# Editing an antibody Fv against a Rhizobium tropici MftR domain protein

The target, an MftR C-terminal domain-containing protein from Rhizobium tropici: MLTDAVRKASDESTPLVAARNAVLRVCNAIPSSEMIELDRLMRTSPSVQARKQVFYVQQEDEIYTALRERWPEPERSMALRTVAMLAVGAMRIAGDIFTQENGERPLAELLENIFRSVASEIR

The starting Fv: VH: EVQLQQSGPELVRPGASMKISCKASGYDFEYYTMNWVKQSHGKNLEWIGLIQPDNGKTSYNQKFKGKATLTVDKSSSTAYMELLSLTSEDSAVYYCARQLDFFGIPTSITYWGQGTTLTVSS VL: QAVVTQESALTTSPGETVTLTCRSSTGAVEDDFLLNWVQEKPDHLFTGLIGGTSNRLPGVPARFSGSLIGDKAALTITGAQTEDEAIYFCALNLGYRTVFGGGTKLTVL

Here is the predicted structure of the unmutated complex.
Amino acid sequence: MLTDAVRKASDESTPLVAARNAVLRVCNAIPSSEMIELDRLMRTSPSVQARKQVFYVQQEDEIYTALRERWPEPERSMALRTVAMLAVGAMRIAGDIFTQENGERPLAELLENIFRSVASEIR
Amino acid sequence: EVQLQQSGPELVRPGASMKISCKASGYDFEYYTMNWVKQSHGKNLEWIGLIQPDNGKTSYNQKFKGKATLTVDKSSSTAYMELLSLTSEDSAVYYCARQLDFFGIPTSITYWGQGTTLTVSS
Amino acid sequence: QAVVTQESALTTSPGETVTLTCRSSTGAVEDDFLLNWVQEKPDHLFTGLIGGTSNRLPGVPARFSGSLIGDKAALTITGAQTEDEAIYFCALNLGYRTVFGGGTKLTVL
Repeated sequence: MLTDAVRKASDESTPLVAARNAVLRVCNAIPSSEMIELDRLMRTSPSVQARKQVFYVQQEDEIYTALRERWPEPERSMALRTVAMLAVGAMRIAGDIFTQENGERPLAELLENIFRSVASEIR
Repeated sequence: EVQLQQSGPELVRPGASMKISCKASGYDFEYYTMNWVKQSHGKNLEWIGLIQPDNGKTSYNQKFKGKATLTVDKSSSTAYMELLSLTSEDSAVYYCARQLDFFGIPTSITYWGQGTTLTVSS
Repeated sequence: QAVVTQESALTTSPGETVTLTCRSSTGAVEDDFLLNWVQEKPDHLFTGLIGGTSNRLPGVPARFSGSLIGDKAALTITGAQTEDEAIYFCALNLGYRTVFGGGTKLTVL
């Protein structure tokens, strides 16, 4: 899922922009009804809740692997892993807000706002 | 509308191989895993395996390793299952079934193909 | 290795309430447990009904509901109709693998 989205990201100049656009592309492609089902599973399924950390690590590895395919230089590996961590962190925070708002705003909109906030604070 | 259209019924001889197709439409093929399921005796369901269309990664039920091979063609939105070294025990109805795996969180298996009847006779 | 157990057959009448159950050898709340219900109608027509324990999928009639009863998952049909005659499977999604129950044949007389 995320591997192909990172490969198909447009000719971005940075890994962070590629990861942001890839995550947004995936979120925009999934119908709202399925996003609401996912949110419900994340909130109410004990199996999903017990495994949240494993899911975050798996998402991070998937993004990182795809970034490494596009930027294979060994000296960039730590930076690419940090980018993957930031993308998963943005997804986690957007998911928390999506839950708090009962899905009133699309997840993709929340993600975009979070990435914009990160860009503002880092500069 | 989500649709999974499988290839038609097959009659084959023991020892042959055959390939079942599952053409997907009405959704973004690469964002959903494709499961394959065997139904024997009109009731028993056995999970064969799955494939992630975006990277070609597969996971197999141990019982079907060496029997089944799963592939995809993203350009045609089609999943394939090849069955090898057929015996009468492989006679069954086979289904493809779509599942959303969102960032490592598997959801319900909601949409199924119409099934492909395989008959292996001597 | 998880084993999923269902009643082999149940009989009901139109208008009655019937409950089908599904039990995992590893329990409904285990770390690798994600439950769903599917319906098989004649001519191999499979349709998803319930995702997770209770999430009714789009297009599924309101008479179908999912719940937990003790350590079992339950599918309840409130006011069964003749078209509900089918085989009902529960499935556990165990992280890149799925285990099906044996299926319950529901007869509506």

The site is mostly helical, with nonpolar Leu38, Leu41, Met42, Val48 and Phe55 alongside acidic Glu34 and Glu37, basic Arg40, Arg51 and Lys52, and polar Ser45 and Ser47.

H: and L: mark the binder's heavy and light chains, each numbered sequentially, and unprefixed residues belong to the target. Every structure and outcome here is a computed estimate, plausible but unmeasured. Each design is made from, and compared with, the best so far, called the reference.

## 1. H:D54E + H:D101G + L:G51H

Q: H:Asp54 hydrogen-bonds to the Met1 backbone near Glu62, H:Asp101 grazes Met1, and L:Gly51 grazes Glu37. What do these edits do?

A: Predicted binding is much weaker. No reliable pose emerges, so contacts cannot explain the loss.

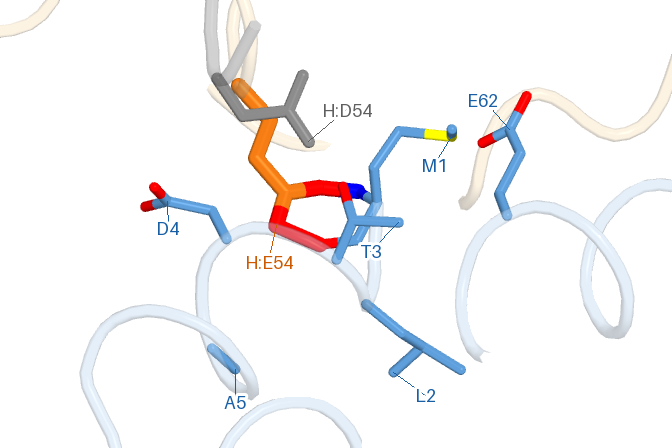
H:D54E near Met1, Asp4 and Glu62, with the old side chain gray, the new one orange and target residues blue. The close-ups each come from a single predicted structure, whose polar contacts are dashed; only those that persist from model to model count as bonds in the text.

## 2. H:T33A + H:D101I + H:I105V

Q: H:Thr33 makes no steady contact, H:Asp101 grazes Met1, and H:Ile105 rests on Met42, Val48 and Phe55. How does this design compare?

A: The modelled interaction gets stronger, making this the reference. H:Val105 keeps those partners and adds Leu38 and Leu41, while L:Phe33 reaches Thr44 and Ser45. H:Ala33 and H:Ile101 gain no contacts. Valine may fit the nonpolar patch better, though no edit is isolated.

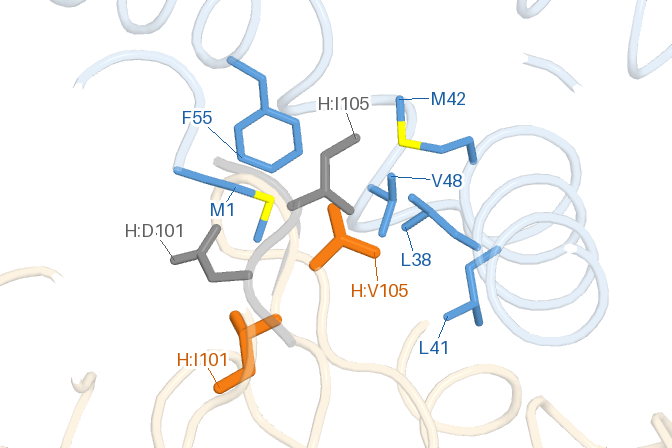
H:I105V and H:D101I with Met1, Leu38, Leu41, Met42, Val48 and Phe55.

## 3. H:R98N + H:F102Y + L:P58Y

Q: H:Arg98 forms a salt bridge with Glu34, H:Phe102 contacts Met1, Leu38 and Met91, and L:Pro58 brushes Ser33. What follows?

A: There is a predicted loss. The binder shifts, placing H:Tyr102 against Met35, Asp39 and Met42, while H:Asn98 and L:Tyr58 find no steady partner. H:Tyr32 also leaves Glu34. Releasing that glutamate may outweigh a new bridge from H:Lys57 to Glu62.

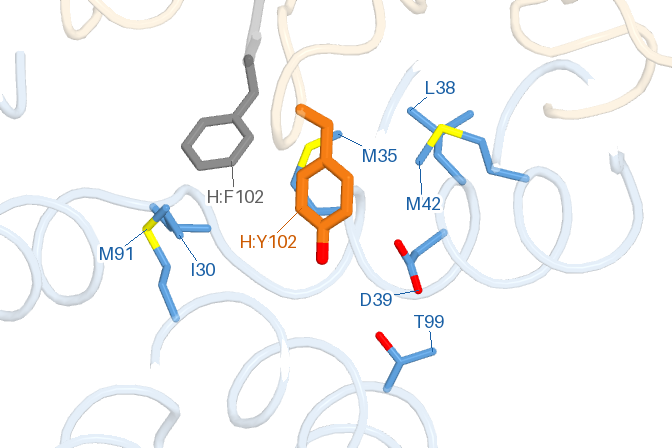
H:F102Y with Met35, Leu38, Asp39, Met42 and Met91.

## 4. H:E30D + H:Y31W + H:L100T

Q: H:Glu30 pairs with Lys8 near Asp4, H:Tyr31 lies against Met1, Val26 and Ala29, and H:Leu100 meets Ile30. What is the effect?

A: The predicted loss is large, and the pose is uncertain. A bulkier ring or a polar threonine might fit these nonpolar partners poorly.

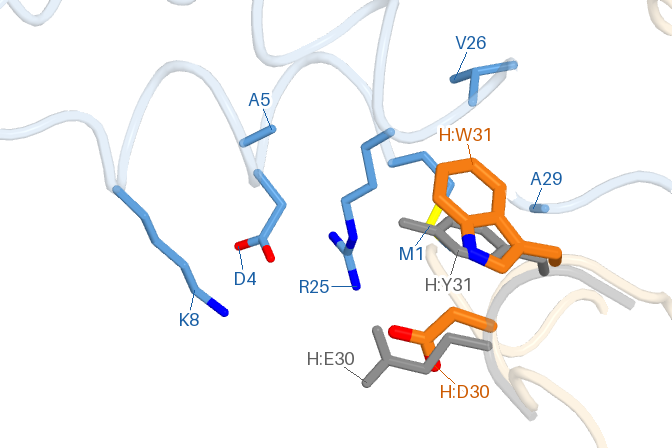
H:Y31W and H:E30D with Met1, Asp4, Lys8, Val26 and Ala29.

## 5. H:F102M + H:G104E + L:N55Y

Q: H:Phe102 contacts Met1, Leu38 and Met91, H:Gly104 has no steady partner, and L:Asn55 skims Glu37 and Arg40. Which way does the prediction move?

A: A predicted gain makes this the reference. H:Met102 keeps only Leu38, H:Glu104 meets Phe55 as H:Val105 leaves it, and L:Tyr55 covers Ile36, Glu37 and Arg40. The added packing plausibly outweighs the contacts given up.

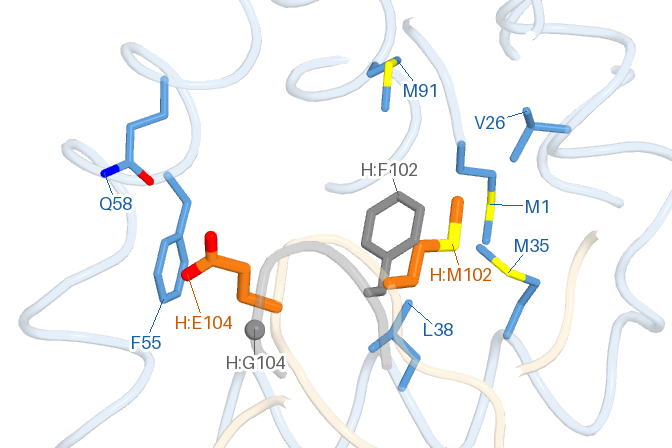
H:F102M and H:G104E with Met1, Leu38, Phe55 and Met91.

## 6. L:V29L + L:D31E + L:N93S

Q: L:Asp31 just reaches Ser47, while L:Val29 and L:Asn93 lack steady target contacts. What changes?

A: Predicted binding is stronger, and this becomes the reference. L:Glu31 hydrogen-bonds to Ser45 and Ser47, probably helped by its extra methylene, while L:Leu29 and L:Ser93 remain unengaged. H:Glu104 now forms a salt bridge with Arg51. H:Phe103 trades Gln59 and Met91 for Lys52 and a backbone hydrogen bond to Arg51. These polar links may together explain the gain.

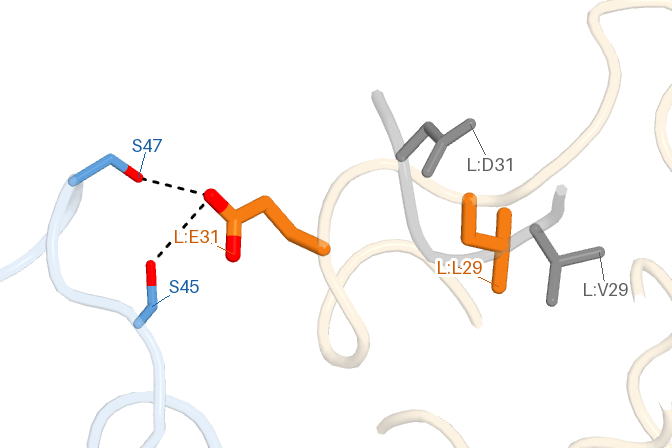
L:D31E and L:V29L with Ser45 and Ser47, the old binder overlaid on the new pose.

## 7. H:E104D + H:S108N + L:Y55D

Q: H:Glu104 pairs with Arg51, H:Ser108 hydrogen-bonds to Glu37, and L:Tyr55 lies across Glu37 and Arg40. How do the replacements fare?

A: The modelled interaction gets weaker. H:Asp104 touches Phe55 instead of Arg51, H:Asn108 keeps only the backbone bond to Glu37, and L:Asp55 merely brushes Arg40. Both aspartates may be too short to maintain the old contacts.

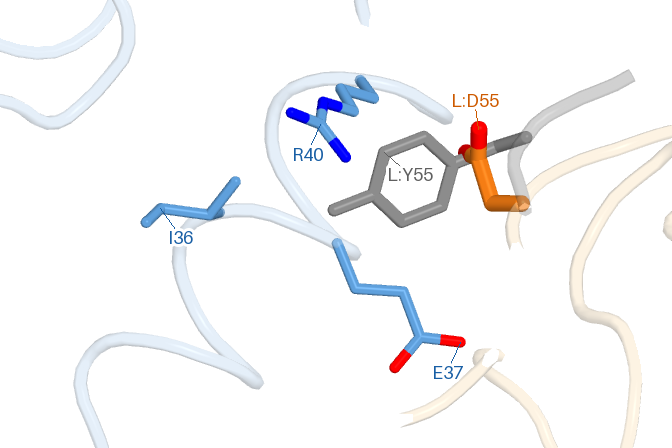
L:Y55D with Ile36, Glu37 and Arg40.

## 8. H:F103A + L:E31Q + L:G51L

Q: H:Phe103 sits against Met42, Lys52 and Phe55, L:Glu31 bonds to Ser45 and Ser47, and L:Gly51 skims Glu37 and Leu41. What happens?

A: A large predicted loss follows. H:Ala103 retains only Phe55, L:Gln31 loses the serine bonds, and L:Leu51 has no steady partner. The Arg51 salt bridge and some H:Val105 packing also go, suggesting that the disruption spreads.

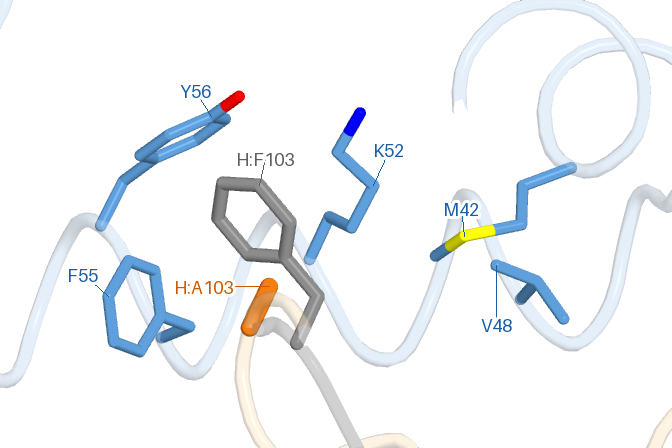
H:F103A with Met42, Lys52 and Phe55.

## 9. H:Y32R + H:F103V + L:Y55F

Q: H:Tyr32 hydrogen-bonds to Glu34, H:Phe103 contacts Met42, Lys52 and Phe55, and L:Tyr55 covers Glu37 and Arg40. What comes of editing these aromatics?

A: The modelled interaction gets much weaker, with no dependable pose. Arginine could in principle pair with Glu34, but complementary charge is apparently not enough in this combination.

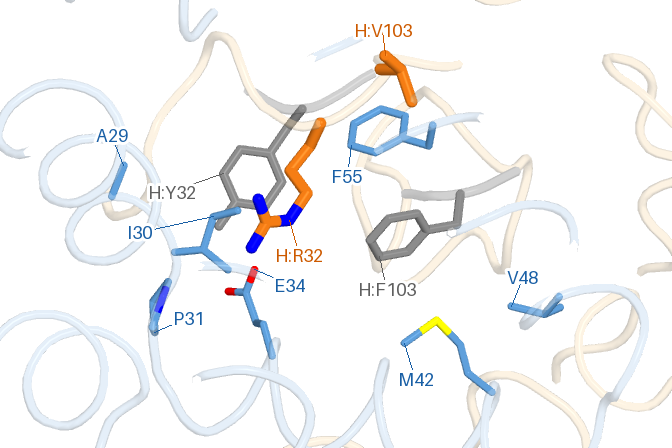
H:F103V and H:Y32R, overlaid on the reference pose, with Glu34, Met42 and Phe55.

## 10. H:Y32T + H:Y111D + L:G51S

Q: H:Tyr32 bonds to Glu34, H:Tyr111 grazes it, and L:Gly51 skims Glu37 and Leu41. What is expected?

A: Predicted binding is far weaker, and the binder cannot be placed reliably. Removing a partner of Glu34 while adding negative charge nearby is a possible cause.

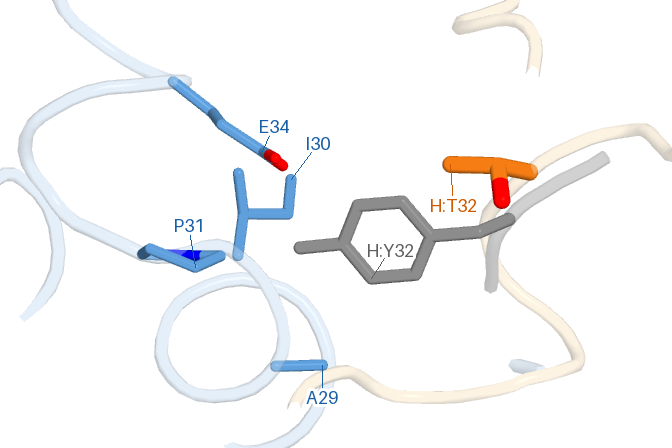
H:Y32T with Ala29, Ile30, Pro31 and Glu34.

## 11. H:R98K + H:V105G + L:Y55K

Q: H:Arg98 pairs with Glu34, H:Val105 nestles among Leu38, Leu41, Met42 and Val48, and L:Tyr55 covers Glu37 and Arg40. What results?

A: The design shows a large predicted loss and no trustworthy pose. Lysine preserves the charge at H:98, so lost valine and tyrosine packing may matter more, although arginine's shape could also count.

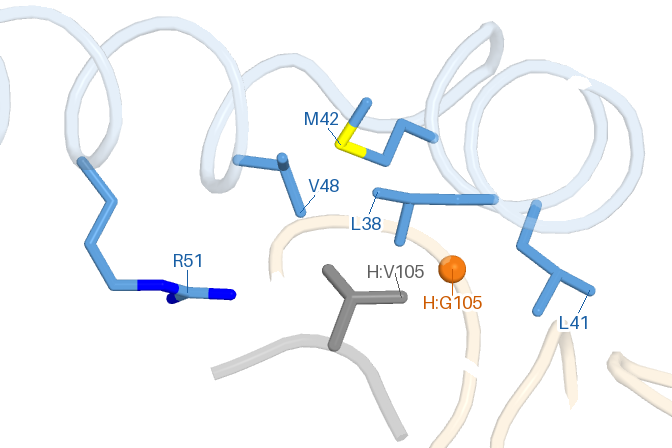
H:V105G, overlaid on the reference pose, with Leu38, Leu41, Met42 and Val48.

## 12. H:E30S + H:P106L + L:P58K

Q: H:Glu30 lies near like-charged Asp4, H:Pro106 brushes Leu41, and L:Pro58 brushes Ser33. How does the model respond?

A: Predicted binding is weaker. H:Ser30 removes the charge conflict, and H:Leu106 and L:Lys58 keep the same faint contacts, which leaves the loss unexplained. Perhaps the prolines help shape their loops.

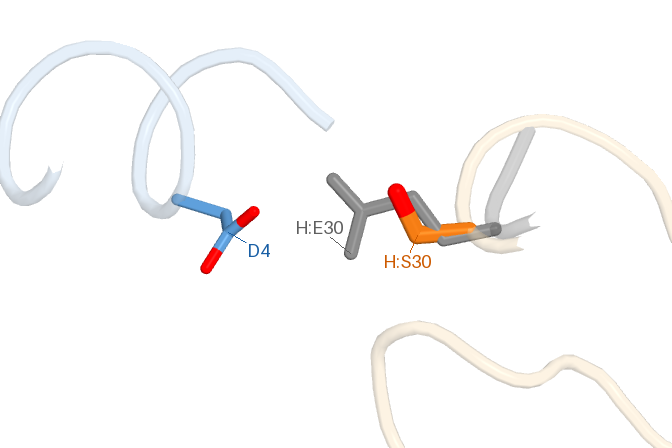
H:E30S with Asp4.

## 13. H:F103S + L:F33S + L:Y55K

Q: H:Phe103 meets Met42, Lys52 and Phe55, L:Phe33 rests on Leu41 and Val48, and L:Tyr55 covers Glu37 and Arg40. What do polar replacements bring?

A: They bring a large predicted loss. H:Ser103 keeps Phe55 and hydrogen-bonds to Gln59, but L:Ser33 and L:Lys55 disengage. The new bond seems a poor exchange for broad aromatic packing.

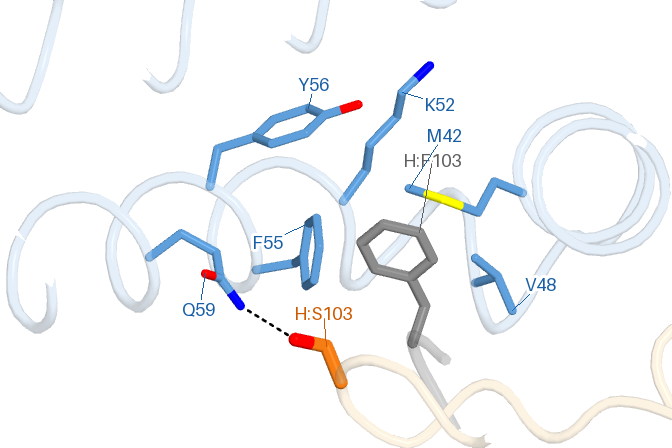
H:F103S with Met42, Lys52, Phe55 and Gln59.

## 14. H:L100N + L:G52T + L:Y55F

Q: H:Leu100 contacts Ile30, L:Gly52 grazes Leu41, and L:Tyr55 covers Glu37 and Arg40. Where does this design land?

A: The modelled interaction gets far weaker. In a shifted pose, H:Asn100 and L:Thr52 hydrogen-bond to Glu34, and L:Phe55 meets Ser33, Glu34 and Glu37. H:Tyr32 loses Glu34 and H:Tyr31 loses Val26, so the new contacts may displace a more favorable arrangement.

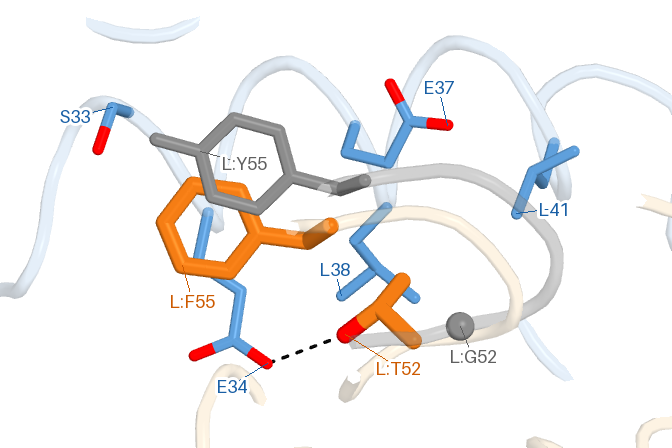
L:Y55F and L:G52T with Ser33, Glu34, Glu37 and Leu41, the old binder overlaid on the new pose.

## 15. H:Y31W + H:Y32G + H:R98Q

Q: H:Tyr31 lies against Met1, Val26 and Ala29, while H:Tyr32 and H:Arg98 both hold Glu34. What is the outcome?

A: Predicted binding is much weaker, and no pose is convincing. Removing both main partners of Glu34 is a likely reason, though tryptophan's bulk may contribute.

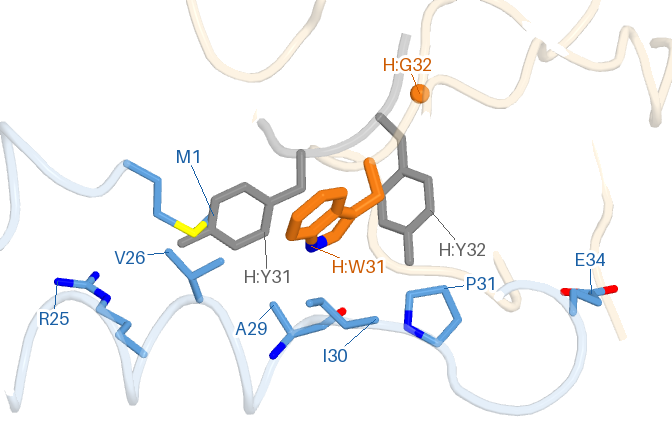
H:Y31W and H:Y32G with Met1, Val26, Ala29 and Glu34.

## What the target wants

Design 6 is the best overall, with predicted binding far stronger than at the start. It carries H:T33A + H:D101I + H:F102M + H:G104E + H:I105V + L:V29L + L:D31E + L:N55Y + L:N93S.

Its sequence: VH: EVQLQQSGPELVRPGASMKISCKASGYDFEYYAMNWVKQSHGKNLEWIGLIQPDNGKTSYNQKFKGKATLTVDKSSSTAYMELLSLTSEDSAVYYCARQLIMFEVPTSITYWGQGTTLTVSS VL: QAVVTQESALTTSPGETVTLTCRSSTGALEEDFLLNWVQEKPDHLFTGLIGGTSYRLPGVPARFSGSLIGDKAALTITGAQTEDEAIYFCALSLGYRTVFGGGTKLTVL

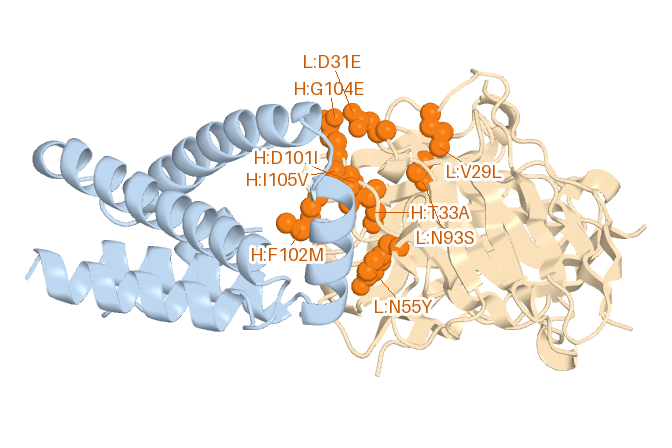
The final complex, with the target pale blue, the binder pale orange and side chains that differ from the start as orange spheres.

Because the edits come in groups, preferences at single positions are inferences. The predictions favor a nonpolar core, with compact H:Val105 among Leu38, Leu41, Met42 and Val48, supported by H:Met102 and aromatic H:Phe103 and L:Phe33. H:Tyr31 and H:Leu100 extend the packing toward Val26 and Ile30, while L:Tyr55 covers Glu37 and Arg40.

Around that core, they favor well-placed polar partners: H:Tyr32 and H:Arg98 for Glu34, H:Ser108 for Glu37, H:Glu104 for Arg51, and L:Glu31 for Ser45 and Ser47. They disfavor combinations that shrink H:Phe103, strip Glu34 of its partners, replace L:Tyr55, or add side chains at L:Gly51 and L:Gly52.